# Editing a minibinder against a DUF1465 family protein

The target is a DUF1465 family protein from Erythrobacteraceae.

Target sequence: MIASTAISQQIVEELYAEALLLADEARTAFDLSDAQDPVLEANEVRIAMSIEGLRTTTRVMNSLAWLLNQRAYFSGELSHEQLKKHGTLGEERPSDPRNMARLPLKVRSLIRDTERLHGRVARLDREQRSRDAANDDPVGSLQGRIADAFGAA

Starting binder sequence: MSRLIRLLDALEEAYEEFLAAEADATERFHRTGPGLSDDDLEAVRRELRTLFSAFSSRMAAILAELR

Folding the sequences together gives this model.
Amino acid sequence: MIASTAISQQIVEELYAEALLLADEARTAFDLSDAQDPVLEANEVRIAMSIEGLRTTTRVMNSLAWLLNQRAYFSGELSHEQLKKHGTLGEERPSDPRNMARLPLKVRSLIRDTERLHGRVARLDREQRSRDAANDDPVGSLQGRIADAFGAA
Amino acid sequence: MSRLIRLLDALEEAYEEFLAAEADATERFHRTGPGLSDDDLEAVRRELRTLFSAFSSRMAAILAELR
């Protein structure tokens, strides 16, 4: 029916709204945990909470930056060249299972939600980058896709 | 337009800075591993808390601009 070669604006808006909510939830959850918890006294638990809090917030901001760039492109505030320059999804560090095992269920659930969000954004980013590569160098892009299909086994 | 680009740059700088800081802190914590004294663990915790506080403040400012 619709053969959009570009990322759906509706999907980006939905993910952006989710990213804003998760960013707020992460900031609140990790501020409160650090500020009020002498009772979970083991330093290893508090350090795990802090590390995962930093990773979670960074992960959401990584996603938010990508989504904001896409929204700016849709609105005409960024050119395609500016989007290519600014819009690459950066590195993120996944949650560490040993840290996660030390955390309350509610906190683990929040972290998982941010990882799910980031995974969805990463899929869109890969699709965008694959499309851009094809446009820039159709022959080289075909060679790269063939290599990926055969070399990654 | 110009305001949006500055906001995007601020967001990218914040996340890159925090990613690097977290990775460094995590490496120090895991490299020294099980043998850290209580004083060493407290120092790591205090450093992480200071870093998160700065990050939380900057994140709040960015979120306010986006709303």

Every structure here, and every verdict on whether an edit strengthens, weakens or preserves binding, is computed rather than measured.

## Round 1: p.Phe52Leu

Is it correct to say that p.Phe52Leu outperforms the parent sequence, our best binder so far?

Prediction: Correct, by a wide margin.

In the binder's second helix, Phe52 lies against target Phe30, Asp31, Gly53 and Leu54. Leucine keeps all but Asp31, while binder Phe18 gains contact with target Thr57, Thr58 and Met61, and binder Phe55 leaves the latter two. A smaller hydrophobic side chain may let the helices settle more comfortably. This variant becomes the parent sequence.

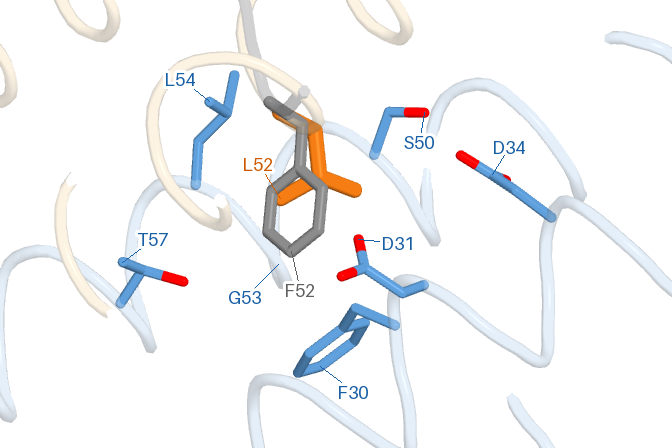
Binder p.Phe52Leu near target Phe30, Gly53 and Leu54, with the old side chain gray, the new one orange and target residues blue. Throughout, dashed lines are the polar contacts of just the one model drawn; the text goes by what most predictions agree on, which may be fewer bonds.

## Round 2: p.Leu52His

Is there any binding benefit from p.Leu52His?

Prediction: None. It is a major liability.

Histidine keeps leucine's neighbors and adds a hydrogen bond to the backbone of target Phe30, but binder Phe18 loses target Thr57 and Met61. That bond probably cannot repay the cost of burying a polar ring in a greasy site. Leu52 stays.

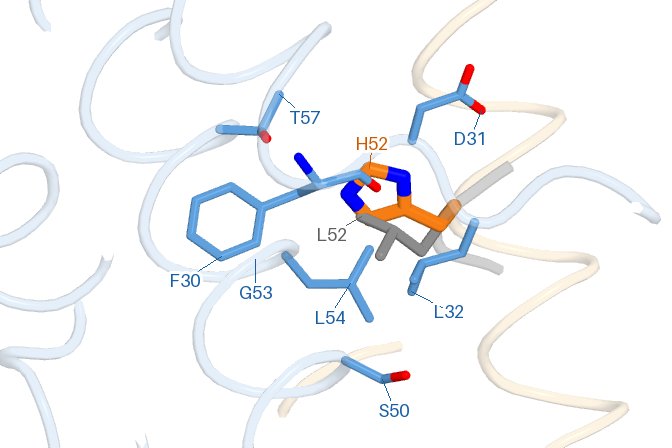
p.Leu52His beside target Phe30, Gly53 and Leu54.

## Round 3: p.Glu22Ala/p.Asp38Met

Would p.Glu22Ala/p.Asp38Met be considered an affinity-maturing change?

Prediction: No, it erodes affinity severely.

Binder Glu22, in the first helix, forms salt bridges with target Arg55 and Arg93, whereas binder Asp38 only grazes target Asn43. The variant cannot be placed reliably on the target, so its contacts are unknown. Losing the salt bridges is the likelier cause, though neither edit is tested alone.

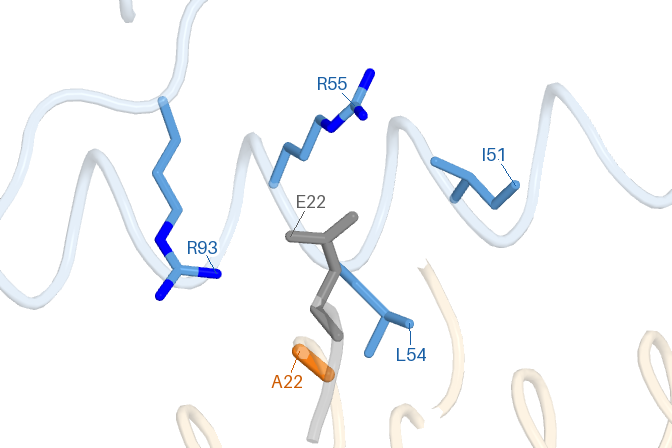
p.Glu22Ala with target Leu54, Arg55 and Arg93.

## Round 4: p.Phe18Asn

Does p.Phe18Asn confer improved recognition of the target?

Prediction: No, recognition worsens sharply.

Phe18, in the binder's first helix, covers target Thr57, Thr58 and Met61. Asparagine instead hydrogen-bonds to target Thr58 and the Leu54 backbone. Broad nonpolar coverage seems worth more here than those bonds, which must compete with water.

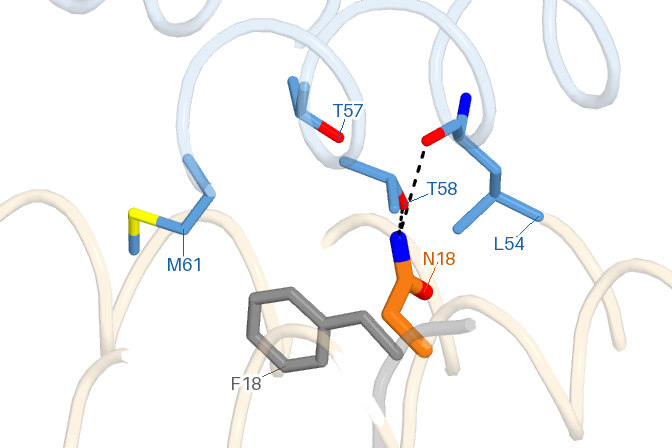
p.Phe18Asn among target Leu54, Thr57, Thr58 and Met61.

## Round 5: p.Phe55Met

Is it correct to say that p.Phe55Met outperforms the parent sequence?

Prediction: Incorrect; it underperforms.

Both side chains reach from the binder's second helix to target Leu54 and Thr57, though binder Glu12 loses its hydrogen bond to target Asn69. The local contacts do not explain the decline; perhaps a rigid, wholly nonpolar ring fills this space better than a flexible chain.

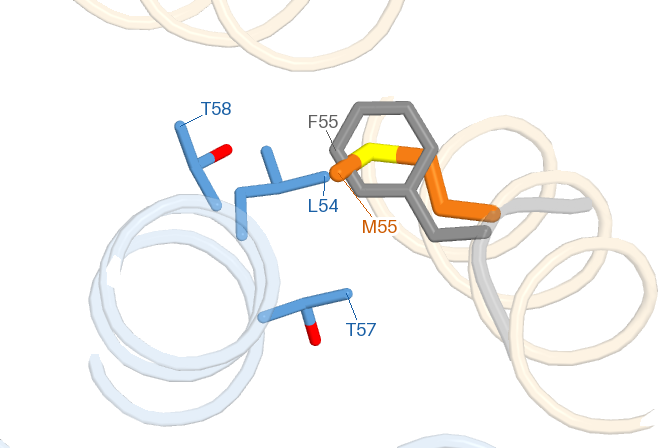
p.Phe55Met beside target Leu54, Thr57 and Thr58.

## Round 6: p.Leu8Lys/p.Leu52Met

Does any binding benefit come from p.Leu8Lys/p.Leu52Met?

Prediction: None; the pair does considerable harm.

Binder Lys8 still rests on target Leu68 and Asn69, and binder Met52 on target Phe30, Gly53 and Leu54. A charge beside a hydrophobic residue could be costly, as could replacing compact leucine with floppier methionine. We cannot separate the two effects.

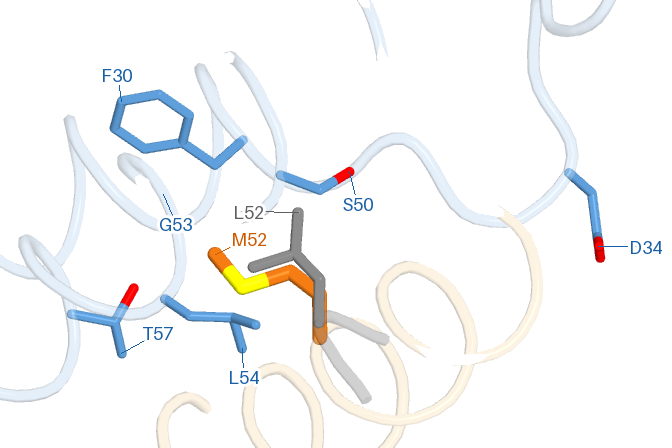
p.Leu52Met near target Phe30, Gly53 and Leu54.

## Round 7: p.Phe29Tyr/p.Met59Leu

Would p.Phe29Tyr/p.Met59Leu count as affinity maturation?

Prediction: Yes, it matures affinity.

Binder Tyr29 keeps phenylalanine's contacts with target Ile47 and Ile51. Binder Leu59 retains target Ala23, Thr57 and Met61 but gives up Val60. Leucine may fit with less loss of flexibility, yet the contacts reveal no clear cause and either edit could be responsible. Both enter the parent sequence.

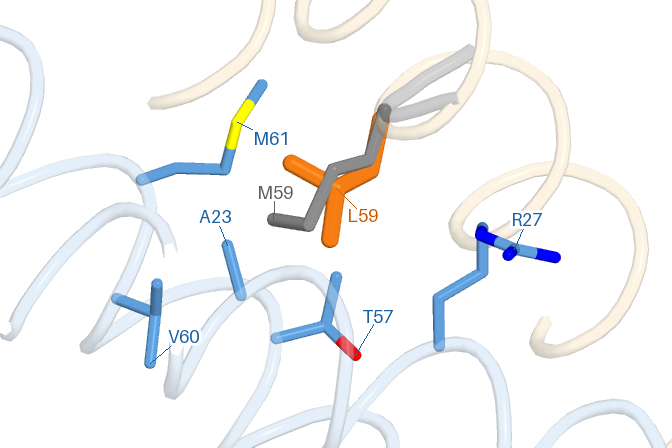
p.Met59Leu among target Ala23, Thr57, Val60 and Met61.

## Round 8: p.Val44Leu

Does p.Val44Leu improve recognition of the target?

Prediction: No, recognition declines.

Valine and leucine both touch target Ile47 from the binder's second helix, so the extra carbon finds no new partner. Crowding is possible, but the contacts leave the reason open. Val44 stays.

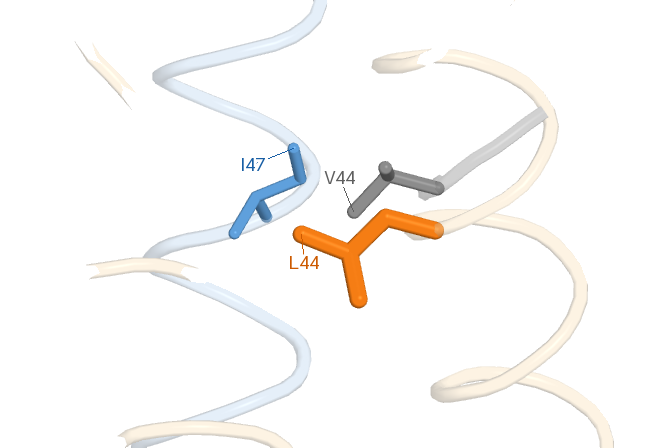
p.Val44Leu against target Ile47.

## Round 9: p.Glu42Lys/p.Leu48Thr

Is it correct that p.Glu42Lys/p.Leu48Thr outperforms the parent sequence?

Prediction: Incorrect; it falls behind.

Binder residue 42 hardly reaches target Asn43 with either charge. Binder Leu48 sits against target Ile47 and Ser50, which the shorter, more polar threonine only brushes. Lost packing is a plausible cause, although the charge reversal may contribute.

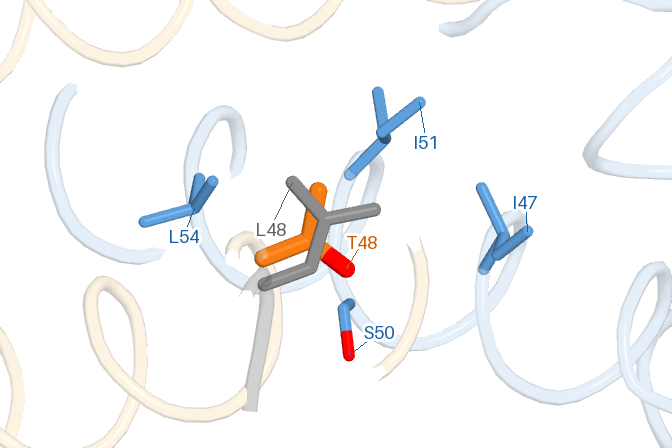
p.Leu48Thr near target Ile47, Ser50, Ile51 and Leu54.

## Round 10: p.Leu51Ile/p.Ile62Met

Any binding benefit from p.Leu51Ile/p.Ile62Met?

Prediction: None. Together they are a serious liability.

Binder residue 51 still meets target Leu54, and binder residue 62 still only skims target Met61. The contacts offer no explanation. Isoleucine branches closer to the backbone than leucine, so even these conservative edits might disturb how the binder's helices fit together.

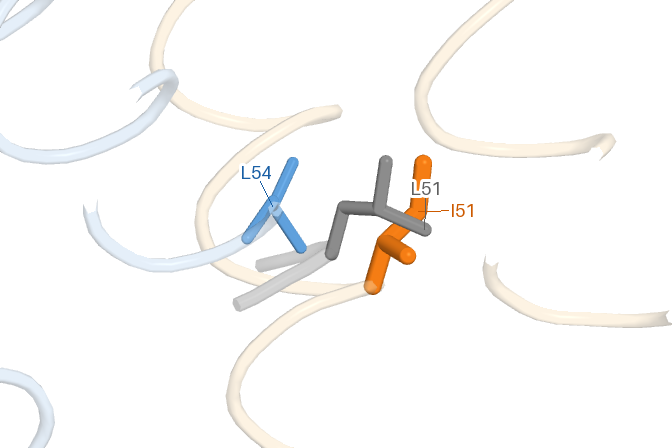
p.Leu51Ile against target Leu54.

## Round 11: p.Phe55Tyr/p.Leu63Gln

Would p.Phe55Tyr/p.Leu63Gln be considered affinity-maturing?

Prediction: No, affinity drops steeply.

The binder shifts on the target. Its residue 55 leaves target Leu54 and Thr57 for Met61, while its residue 63 loses target Ala23 and lies only loosely near Tyr16 and Leu20. Both edits add polarity to a hydrophobic face, and either might dislodge it.

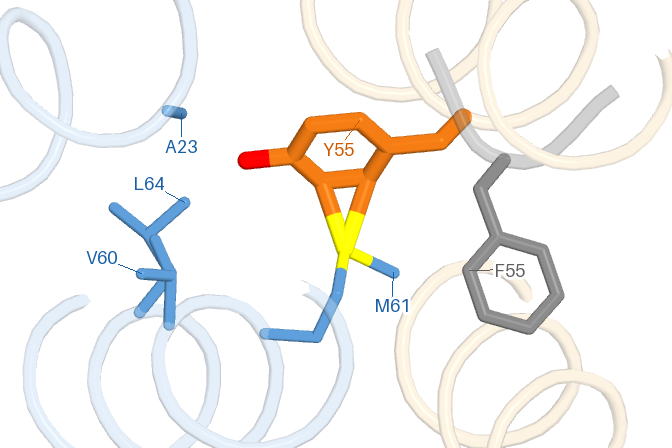
p.Phe55Tyr near target Ala23, Val60, Met61 and Leu64, with the old binder laid onto the new pose.

## Round 12: p.Leu11Phe/p.Arg49Lys

Does p.Leu11Phe/p.Arg49Lys confer better recognition?

Prediction: No, recognition is much poorer.

Binder Leu11 touches target Met61 and Ala65; phenylalanine also reaches Leu64 and Leu68. Binder Arg49 forms a salt bridge with target Asp34 and a hydrogen bond to the Phe30 backbone, and lysine loses both despite its positive charge. Arginine's longer, forked group may be needed, or the new ring may crowd its site.

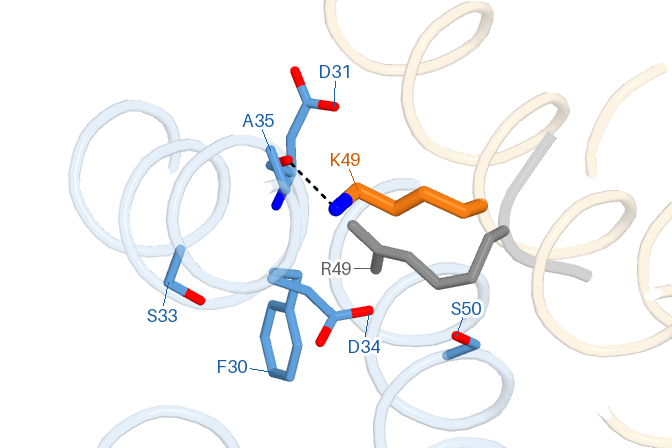
p.Arg49Lys near target Phe30, Asp31 and Asp34.

## Round 13: p.Glu22Asp/p.Phe55Leu

Is it correct to say that p.Glu22Asp/p.Phe55Leu beats the parent sequence?

Prediction: Incorrect; it does worse.

Binder Asp22 preserves the salt bridges to target Arg55 and Arg93, while binder Leu55 trades target Leu54 for Met61. The shorter acid may strain to reach its partners, or the missing ring may matter, as round 5 suggests.

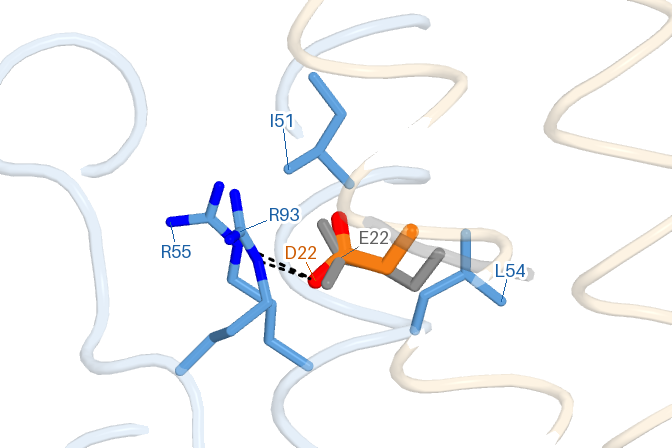
p.Glu22Asp facing target Arg55 and Arg93.

## Round 14: p.Ser56Tyr

Is there a binding benefit from p.Ser56Tyr?

Prediction: No benefit, and no appreciable harm.

In the binder's second helix, Ser56 touches target Asp31. Tyrosine extends to target Ala26, Arg27 and Phe30 as well, and hydrogen-bonds to Thr57 and the Gly53 backbone. The cost of fitting the ring and burying its hydroxyl may cancel those gains. The parent sequence keeps serine.

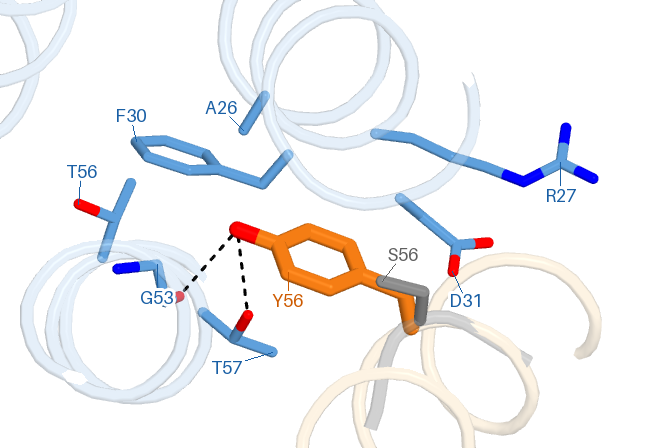
p.Ser56Tyr among target Arg27, Phe30, Asp31, Gly53 and Thr57.

## Round 15: p.Ala14Ser/p.Leu66Ala

Would p.Ala14Ser/p.Leu66Ala mature affinity?

Prediction: No, it erodes affinity markedly.

Binder Ala14 touches target Met61, whereas serine finds no stable partner. Near the binder's C-terminus, Leu66 covers target Leu64 and Leu68, which alanine is too short to reach. Each edit gives up nonpolar contact, so both may contribute.

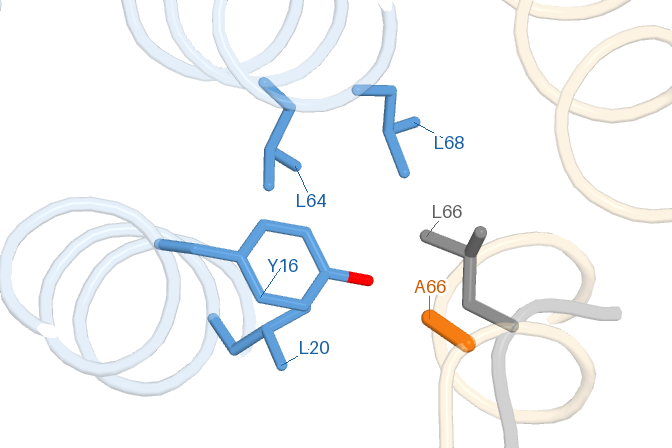
p.Leu66Ala near target Tyr16, Leu64 and Leu68.

## Round 16: p.Leu8Asn/p.Ala14Ser

Does p.Leu8Asn/p.Ala14Ser confer improved recognition?

Prediction: No, recognition weakens.

Binder Asn8 hydrogen-bonds to target Asn69 but loses leucine's contact with Leu68. This time binder Ser14 stays against target Met61. Position 8 may prefer a hydrophobic side chain, consistent with round 6, but the serine could share the blame.

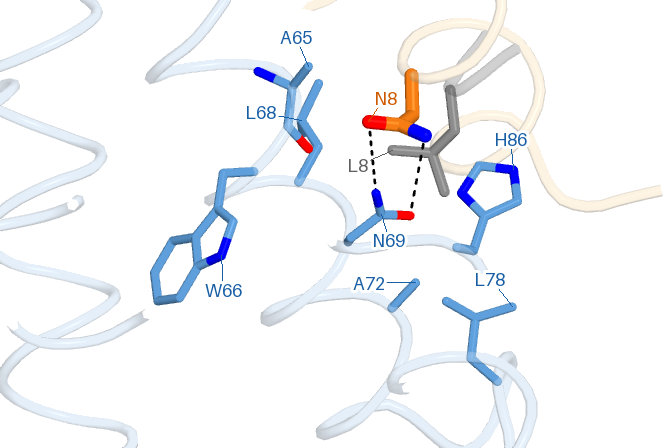
p.Leu8Asn beside target Leu68 and Asn69.

## Round 17: p.Ala14Phe/p.Leu63Ile

Is it correct that p.Ala14Phe/p.Leu63Ile outperforms the parent sequence?

Prediction: Incorrect; it trails far behind.

Binder Phe14 reaches only target Met61, as alanine does, and binder residue 63 moves from target Ala23 to Leu20. Both remain hydrophobic, so the trouble is probably shape: an oversized ring, altered branching, or both.

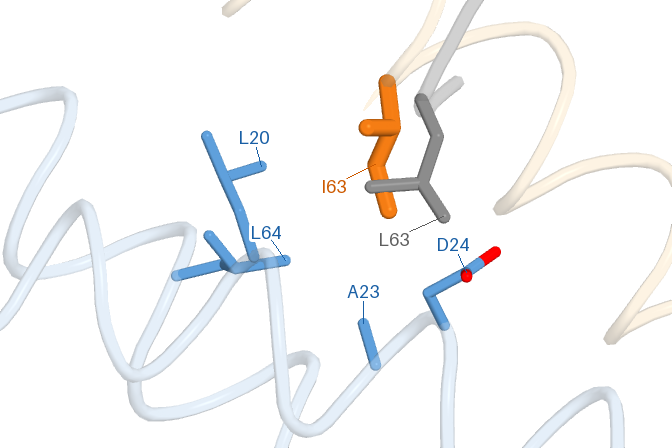
p.Leu63Ile near target Leu20 and Ala23.

## Round 18: p.Leu48Tyr

Any binding benefit from p.Leu48Tyr?

Prediction: None. It is a liability.

Tyrosine keeps target Ile47 and Ser50 and adds Ile51 and Leu54, but neighboring binder Arg49 loses its salt bridge to target Asp34. That loss, or a hydroxyl poorly suited to this largely nonpolar patch, may outweigh the wider packing.

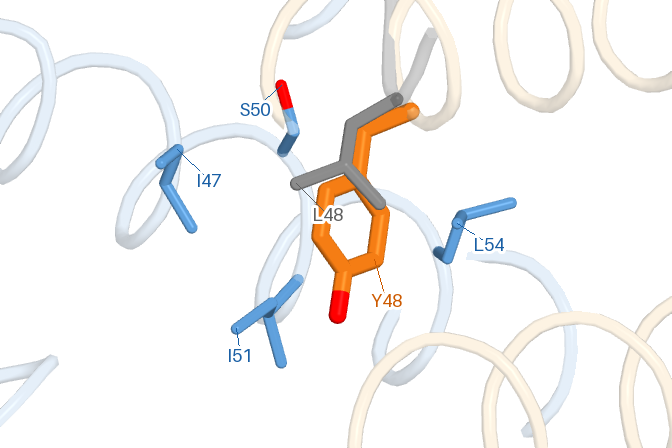
p.Leu48Tyr against target Ile47, Ser50, Ile51 and Leu54.

## Round 19: p.Leu11Val/p.Leu48Phe

Would p.Leu11Val/p.Leu48Phe be considered an affinity-maturing change?

Prediction: Yes, affinity rises.

Binder Val11 keeps target Met61 and Ala65, and binder Tyr15 now also meets target Met61. Binder Phe48 spreads beyond target Ile47 and Ser50 to Ile51 and Leu54, as tyrosine does, but without a hydroxyl. That difference may matter, although valine could also be supplying the gain. Both edits carry forward.

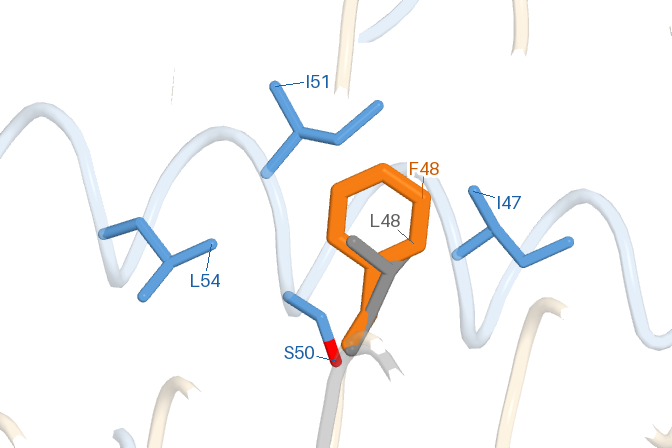
p.Leu48Phe against target Ile47, Ser50, Ile51 and Leu54.

## The resulting design

The best design overall carries p.Leu11Val/p.Phe29Tyr/p.Leu48Phe/p.Phe52Leu/p.Met59Leu. It is predicted to bind far better than the starting sequence, and its interface is modelled with confidence.

Final binder sequence: MSRLIRLLDAVEEAYEEFLAAEADATERYHRTGPGLSDDDLEAVRREFRTLLSAFSSRLAAILAELR

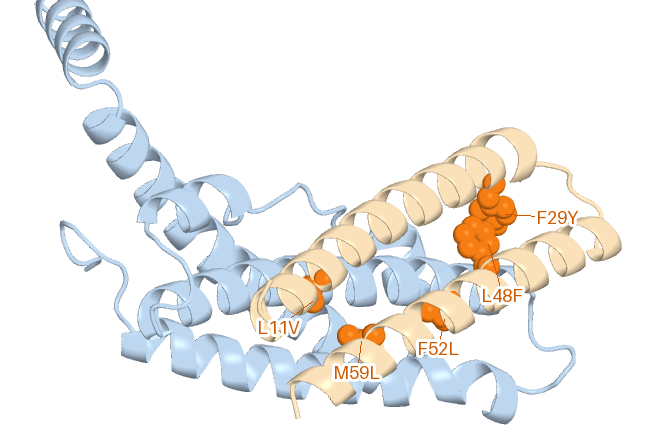
The final complex, with the target pale blue, the binder pale orange and side chains that differ from the start as orange spheres.

## What does this target want from a binder?

The predictions favor closely fitted hydrophobic side chains along the target's helical surface from Ile47 to Leu68. Single edits give the clearest evidence: the binder does best with compact leucine at 52, against target Phe30, Gly53 and Leu54; phenylalanine at 18 and 55, around target Thr57; and valine at 44, on target Ile47.

Paired edits suggest, less certainly, phenylalanine at binder position 48, valine at 11, alanine at 14, tyrosine at 29, and leucine at 8, 51, 59, 63 and 66. They also favor keeping binder Glu22 facing target Arg55 and Arg93, and binder Arg49 near target Asp34 and the Phe30 backbone. Binder position 56 accepts serine or tyrosine.

The predictions argue against trading nonpolar packing for hydrogen bonds at binder positions 18 and 52, against tyrosine at 48, and against assuming that a similar or larger side chain is harmless. On this surface, fit appears to matter more than simply touching more of the target.